Mutating a minibinder against 5-formyltetrahydrofolate cyclo-ligase

The target is 5-formyltetrahydrofolate cyclo-ligase from Bacteroidales.

Target sequence: MATKTDIRRDIRQLKRMLTDEQKAIAASKCFSRLEQCQEFIDADRILVYASLPDEISTDEFISRWYGRKQIFLPRVNGDDLDILPYRPGDTAEGAFGIDEPTGNECRDISEIDLVVVPAMAFDRRGNRLGRGRGFYDRLLHNATCPLIGAAYAIQIVEHIPAEPHDIKIPTIVTDEETIRIQQYGISNS

Starting binder sequence: MSKKPRLSLAEAERRLYAAAEAKDPAAVIDVIERNQGRAILIVIMRLISKFSRADRRRIFQRLGELNGVKVLSDEEADEEEERLAAYR

Co-folded model of the target and the binder:
Amino acid sequence: MATKTDIRRDIRQLKRMLTDEQKAIAASKCFSRLEQCQEFIDADRILVYASLPDEISTDEFISRWYGRKQIFLPRVNGDDLDILPYRPGDTAEGAFGIDEPTGNECRDISEIDLVVVPAMAFDRRGNRLGRGRGFYDRLLHNATCPLIGAAYAIQIVEHIPAEPHDIKIPTIVTDEETIRIQQYGISNS
Amino acid sequence: MSKKPRLSLAEAERRLYAAAEAKDPAAVIDVIERNQGRAILIVIMRLISKFSRADRRRIFQRLGELNGVKVLSDEEADEEEERLAAYR
Repeated sequence: MATKTDIRRDIRQLKRMLTDEQKAIAASKCFSRLEQCQEFIDADRILVYASLPDEISTDEFISRWYGRKQIFLPRVNGDDLDILPYRPGDTAEGAFGIDEPTGNECRDISEIDLVVVPAMAFDRRGNRLGRGRGFYDRLLHNATCPLIGAAYAIQIVEHIPAEPHDIKIPTIVTDEETIRIQQYGISNS
Repeated sequence: MSKKPRLSLAEAERRLYAAAEAKDPAAVIDVIERNQGRAILIVIMRLISKFSRADRRRIFQRLGELNGVKVLSDEEADEEEERLAAYR
């Protein structure tokens, strides 16, 4: 059984095998699938990650939907993530070279209609493997809105070691498919 | 160099599942030498956890050679992850 560390290392190696062209096509396919989900169609206020270089890119999705949906981005604040409105040109390069919202109009998770969630990996039981900092687990603890994971298809693994307090992600979109987890209880098969 | 016939995606996929069942990394390497598309990477990731750490490393090394991509050492991968995690 692979450890969380092993899974993260394997995923990192596989993502390096993707060319820039493959990444762009995958992002287009993934977010096209998201745009067909009823959860997205119904949502007005959408929290979406600002993609890191090794995440399936949100750049085109944000550009396409800004002004048509209310887009919110996360901003690191200590151990937590703040939720802030996205405004083109109103972001600044954060401490780590990533665009972050610069305003102080933080929103509560209860005001969000859909969260698009990044990961290092997902499995087909709705388990999510993050980078190990717990940001999304804490952010989403009280979320009642739909959650949709977004990842490259290569980030869907056979088994993620889950802990009892880990957030489950009921729907995952990739460049190859939409995965719907229909179970309310544990489905161990 | 590679004199073997190329494999269709369907045949490559079947052979990858058989290699995983047998825990045979050499069979995985044979497949990737004969079909190097993104679809193969997806299948490999579904199956890679069935292989030992050493066998996974061997498979990734061959993938890197075929794609002209440096395979990071465990230390280098951990360092890159720490750097990316700091962006959050």

All structures and mutation effects described here come from computer predictions, not measurements.

Round 1 makes two mutations in the starting binder, L63→I and E80→S. L63, in helix 4, rests against target M17, while E80, in helix 5, forms a salt bridge with target R12. Predicted affinity is lower, so the starting design remains the baseline. I63 still meets M17, but S80 has no consistent partner, and binder D78 picks up a bridge to R12. Removing an acid beside an arginine is a plausible cause, though the isoleucine could also contribute.

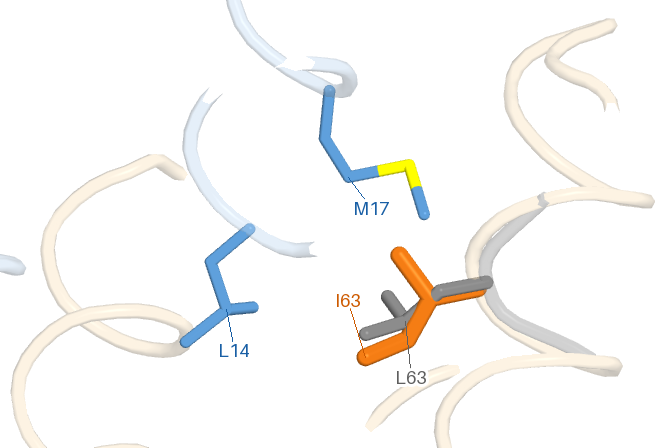
L63→I with target L14 and M17, showing the old side chain in gray, the new one in orange and target residues in blue. The close-ups each come from a single predicted structure, whose polar contacts are dashed; the text counts only contacts that most of the models share.

Round 2 tries A77→S in helix 5, where the alanine only grazes target R12. The mutation is predicted to be beneficial and joins the baseline. S77 hydrogen bonds to R12 through both backbone and side chain, while binder M45 loses touch with target I154. The likely advantage is that serine offers the arginine a hydroxyl with little added bulk.

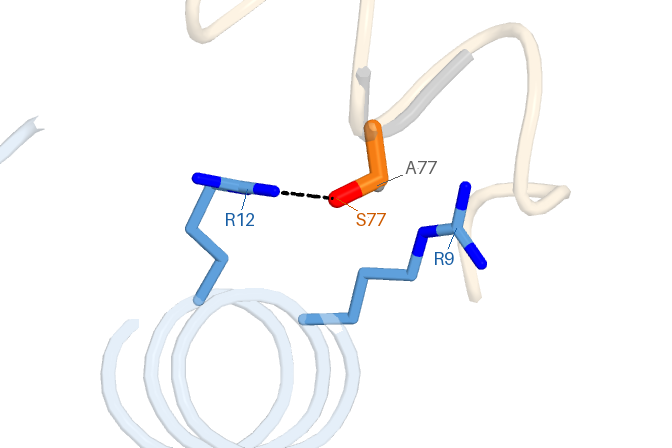
A77→S with target R9 and R12.

Round 3 combines D74→E and E81→Q in helix 5. D74 pairs with target R9, and E81 bridges target R12 and R131 while sitting near the target's acidic D54. The pair is computed to be unfavorable and is dropped. E74 keeps its salt bridge, whereas Q81 touches target R8 and hydrogen bonds to R12 and the backbone of R131. A neutral amide probably serves these arginines less well than a carboxylate, but neither mutation is tested alone.

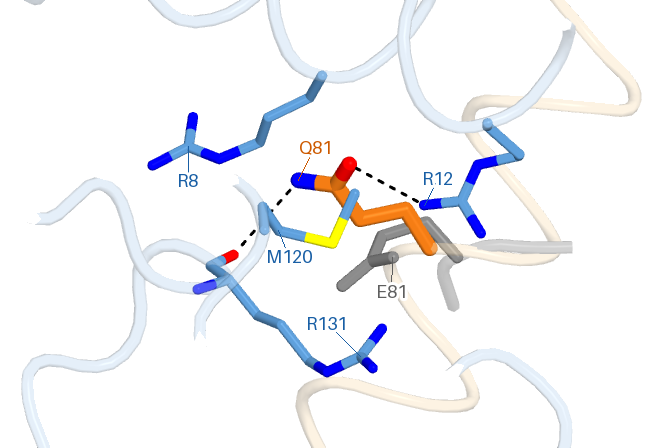
E81→Q with target R8, R12, M120 and R131.

In round 4, Y87→G removes a helix 5 ring that lies against target L52. Predicted affinity is about the same, and the baseline keeps its tyrosine. G87 makes no lasting contact, and binder M45 regains target I154. The ring appears to contribute little in this background.

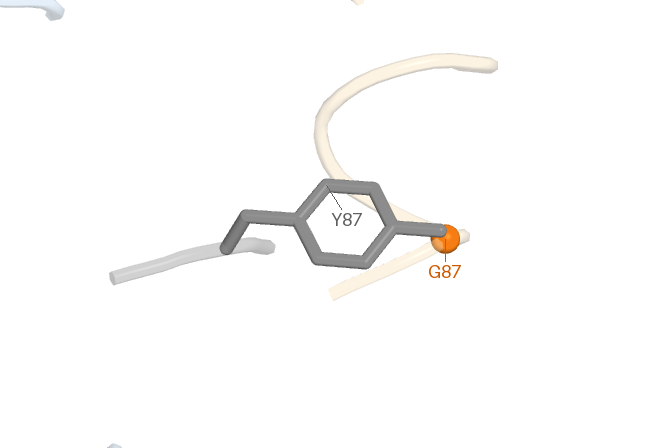
Y87→G with the old binder overlaid on the new pose and no target residue near enough to draw.

Round 5 reverses a loop charge with K70→E, at a residue whose backbone hydrogen bonds to target R16. This is predicted to be neutral and is not kept. E70 makes the same bond, presumably because a main-chain interaction depends little on the side chain.

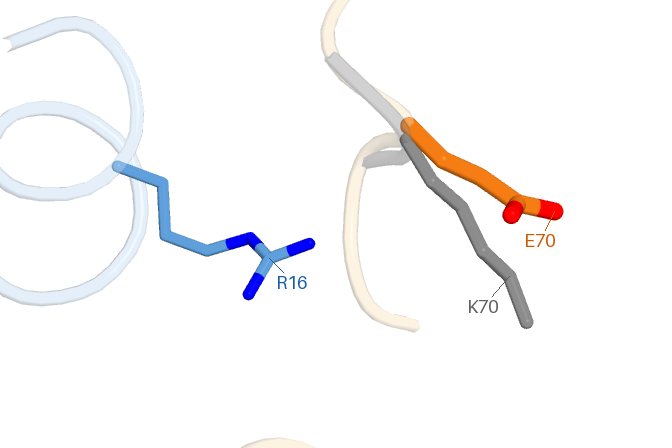
K70→E with target R16.

Round 6 pairs L63→I with D78→Y. L63 touches target M17, and D78, in helix 5, forms salt bridges with target R9 and R12. The combination is predicted to be deleterious, leaving the baseline as it is. I63 again holds M17, but Y78 finds no stable partner, and several contacts shift elsewhere. The lost bridges are the obvious suspect, although L63→I also appears in round 1 and cannot be cleared.

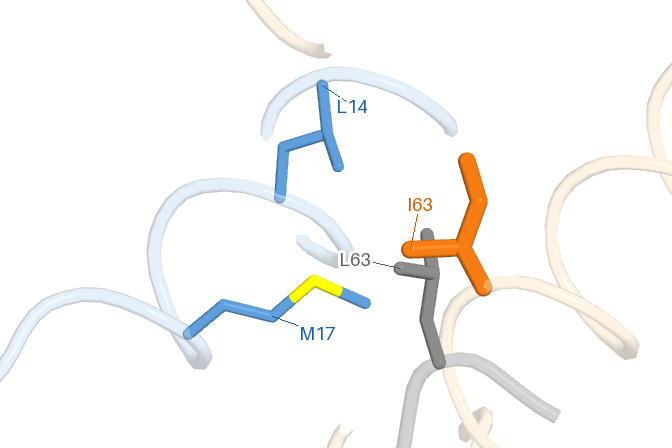
L63→I beside target L14 and M17.

Round 7 brings L72→G and R88→K. Loop residue L72 leans on target R16 and makes a backbone hydrogen bond to target Q13, while the C-terminal R88 touches target V76. Predicted affinity falls, and both mutations are discarded. G72 retains the backbone bond but gives up R16, and K88 only skims V76. Reduced packing at either site, or a more flexible loop, could be responsible.

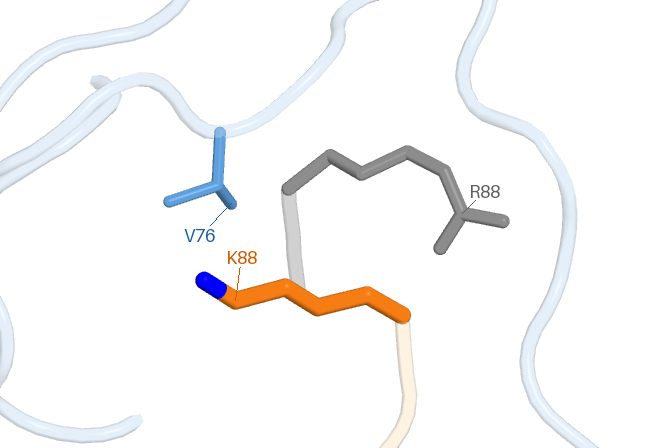
R88→K with target V76, the old binder overlaid on the new pose.

Round 8 tests R38→Q with E81→D. In helix 3, R38 touches target L18 and forms salt bridges with target D175 and E176; E81 bridges target R12 and R131. Predicted affinity is higher, and both enter the baseline. Q38 keeps L18 and exchanges its bridges for a hydrogen bond to D175. D81 still pairs with both arginines, which the glutamine of round 3 could not do by charge. A shorter acid may fit better here, but the contacts do not reveal which mutation supplies the gain.

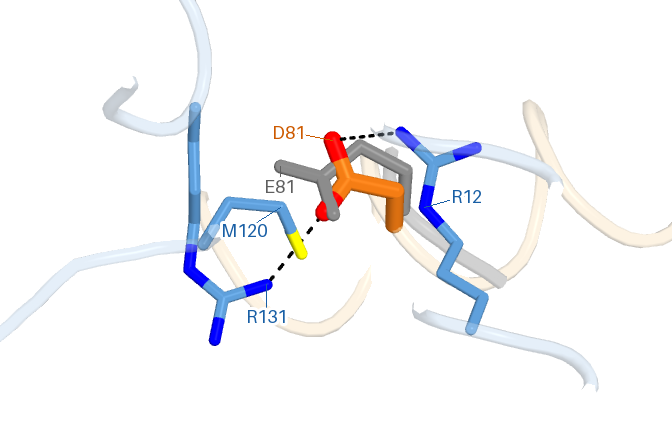
E81→D with target R12, M120 and R131.

Round 9 makes D78→F alone, replacing the aspartate that bridges target R9 and R12. It is predicted to be severely damaging, so D78 stays. The phenylalanine has no persistent contact with the target. Together with the tyrosine in round 6, this suggests that the site needs negative charge and that an aromatic ring cannot stand in for it.

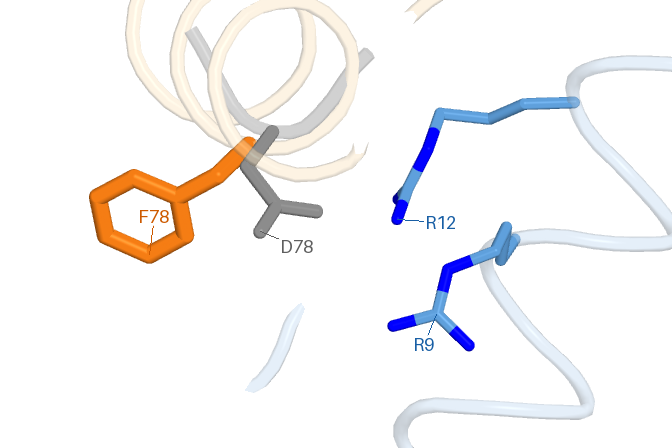
D78→F with target R9 and R12.

Round 10 introduces L84→R in helix 5, where the leucine sits against target D54 and F96. The swap is predicted to be tolerated, with no clear gain, and is left out. R84 forms a salt bridge with D54 but loses F96, and binder Q38 loses its hydrogen bond to target D175. The gains and losses may simply cancel.

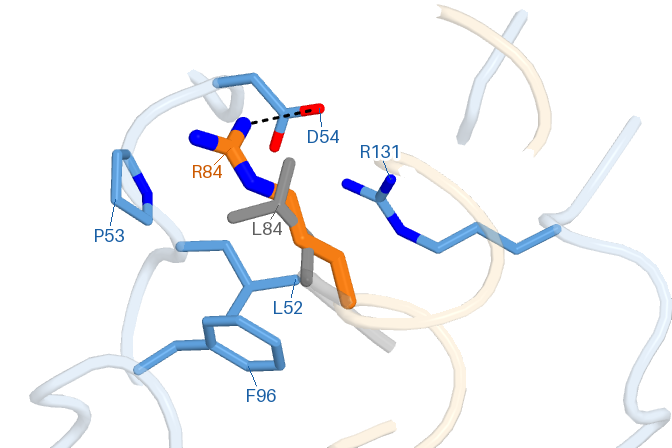
L84→R with target L52, P53, D54, F96 and R131.

In round 11, L72→E replaces the loop leucine that lies along target R16 and bonds through its backbone to target Q13. Predicted affinity is far lower, and the leucine is retained. E72 preserves those contacts and even adds salt bridges to target R12 and R16, but binder D78 loses its own bridge to R12. Another acid may compete for an arginine that is already well served. Since the glycine of round 7 also features in a predicted loss, leucine's hydrophobic bulk may matter too.

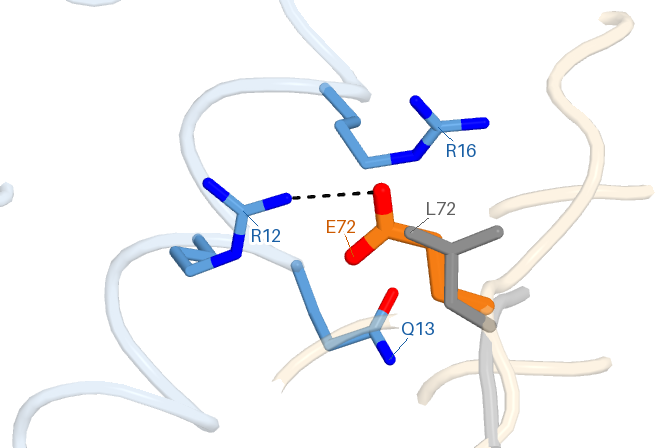
L72→E with target R12, Q13 and R16.

Round 12 tries M45→Q in helix 3, where methionine contacts target D10, I11, L14 and V157. The mutation is computed to be favorable and is carried forward. Q45 nestles among target I11, L14, I154 and V157, and hydrogen bonds to the backbone of target I154 and I156. Glutamine probably suits this site because it fills similar space while satisfying main-chain polar groups within a largely hydrophobic patch.

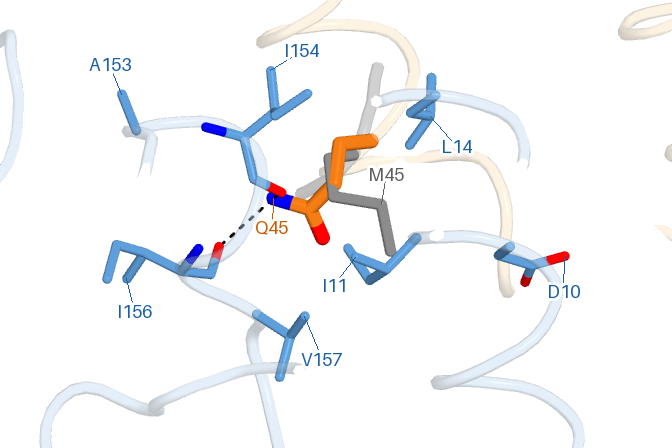
M45→Q with target D10, I11, L14, A153, I154, I156 and V157.

Round 13 makes A85→G in helix 5, at an alanine that touches target R131. Predicted affinity hardly moves, and the baseline is unchanged. G85 only brushes target R131 and F135, and binder R88 lets go of target V76, so neither the methyl group nor that terminal contact seems essential.

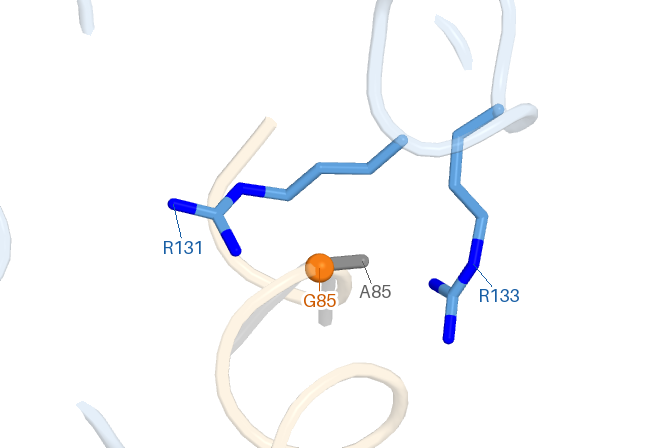
A85→G with target R131 and R133.

Round 14 tests R56→K in helix 4, where the arginine lies against target D10 and forms a salt bridge with it. Lysine is predicted to be advantageous and becomes part of the baseline. It makes the same contacts with D10, so the local picture does not explain the gain. Farther away, binder R88 leaves target V76, meets target Y136 and no longer sits close to the like charge of target R131, which might help.

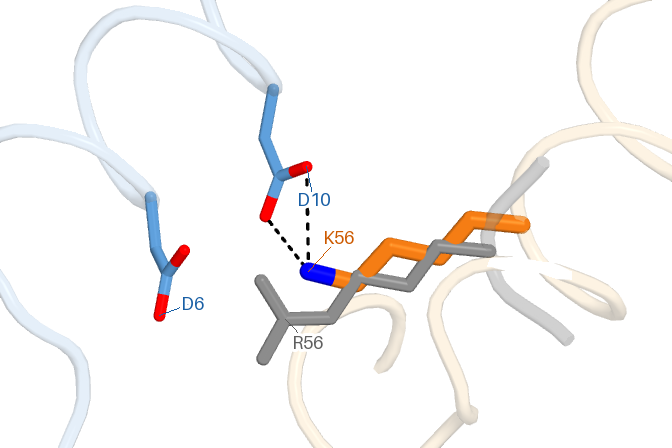
R56→K with target D6 and D10.

Round 15 makes E21→D in helix 1, at a residue with no regular target contact. The effect is predicted to be neutral, and E21 stays. D21 also makes no consistent contact, as expected for a conservative change outside the interface.

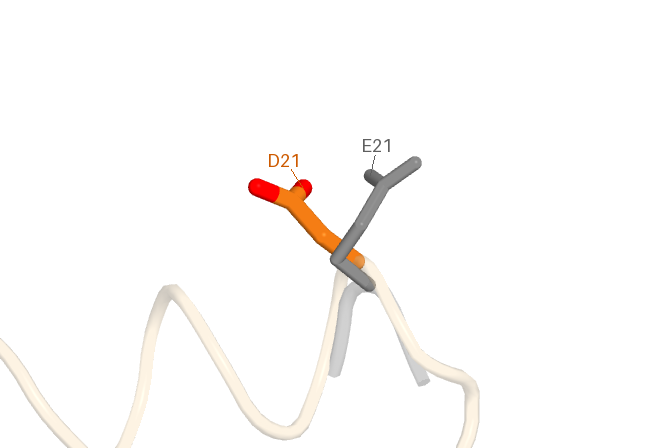
E21→D, with no target residue near enough to draw.

Round 16 repeats A85→G on the current baseline, where the alanine touches both target R131 and R133. Predicted affinity is essentially unchanged, so alanine is kept. G85 trades that packing for a backbone hydrogen bond to R133, apparently an even exchange.

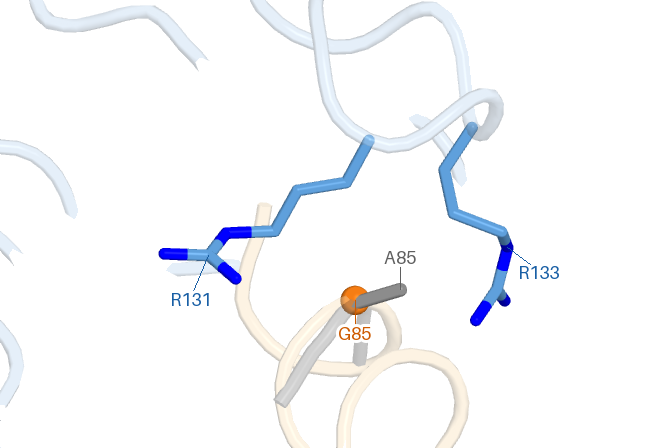
A85→G beside target R131 and R133.

The best design is the baseline from round 14, carrying R38→Q, M45→Q, R56→K, A77→S and E81→D. Its predicted affinity is far higher than that of the starting binder, and its interface is modelled with confidence.

Final binder sequence: MSKKPRLSLAEAERRLYAAAEAKDPAAVIDVIERNQGQAILIVIQRLISKFSRADKRRIFQRLGELNGVKVLSDEESDEEDERLAAYR

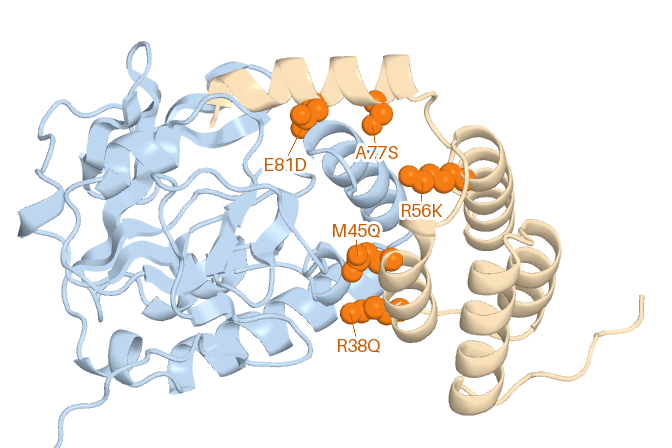
The whole final complex, with the target in pale blue, the binder in pale orange and side chains that differ from the start as orange spheres.

The predictions favor a binder that meets the target's R9, R12 and R131 with well-placed acids and a small hydrogen-bonding residue. Binder D74, S77, D78 and D81 do this from helix 5, with the clearest evidence for serine at 77 and aspartate at 78. Elsewhere, the predictions favor glutamine at 45, reaching the backbone of target I154 and I156, and lysine at 56, opposite target D10. Binder Q38 and D81 are supported only as a pair.

Hydrophobic contacts complete the modelled interface. Leucine is the preferred residue of those tried at binder position 72, against target R16. Binder L41 and L63 cover target M17, binder F60 meets target L14, and binder I42 meets target A153 and I154, though none of these four is tested alone. Binder positions 21, 70, 84, 85 and 87 are predicted to tolerate the substitutions tried.

The predictions argue against an aromatic residue at binder position 78 or glutamate at 72. More tentatively, since these come from paired mutations, they disfavor glycine at 72, isoleucine at 63 and removing the charge at 80 or 81. Even on this arginine-rich surface, an added acid does not guarantee higher predicted affinity, and its placement appears to matter most.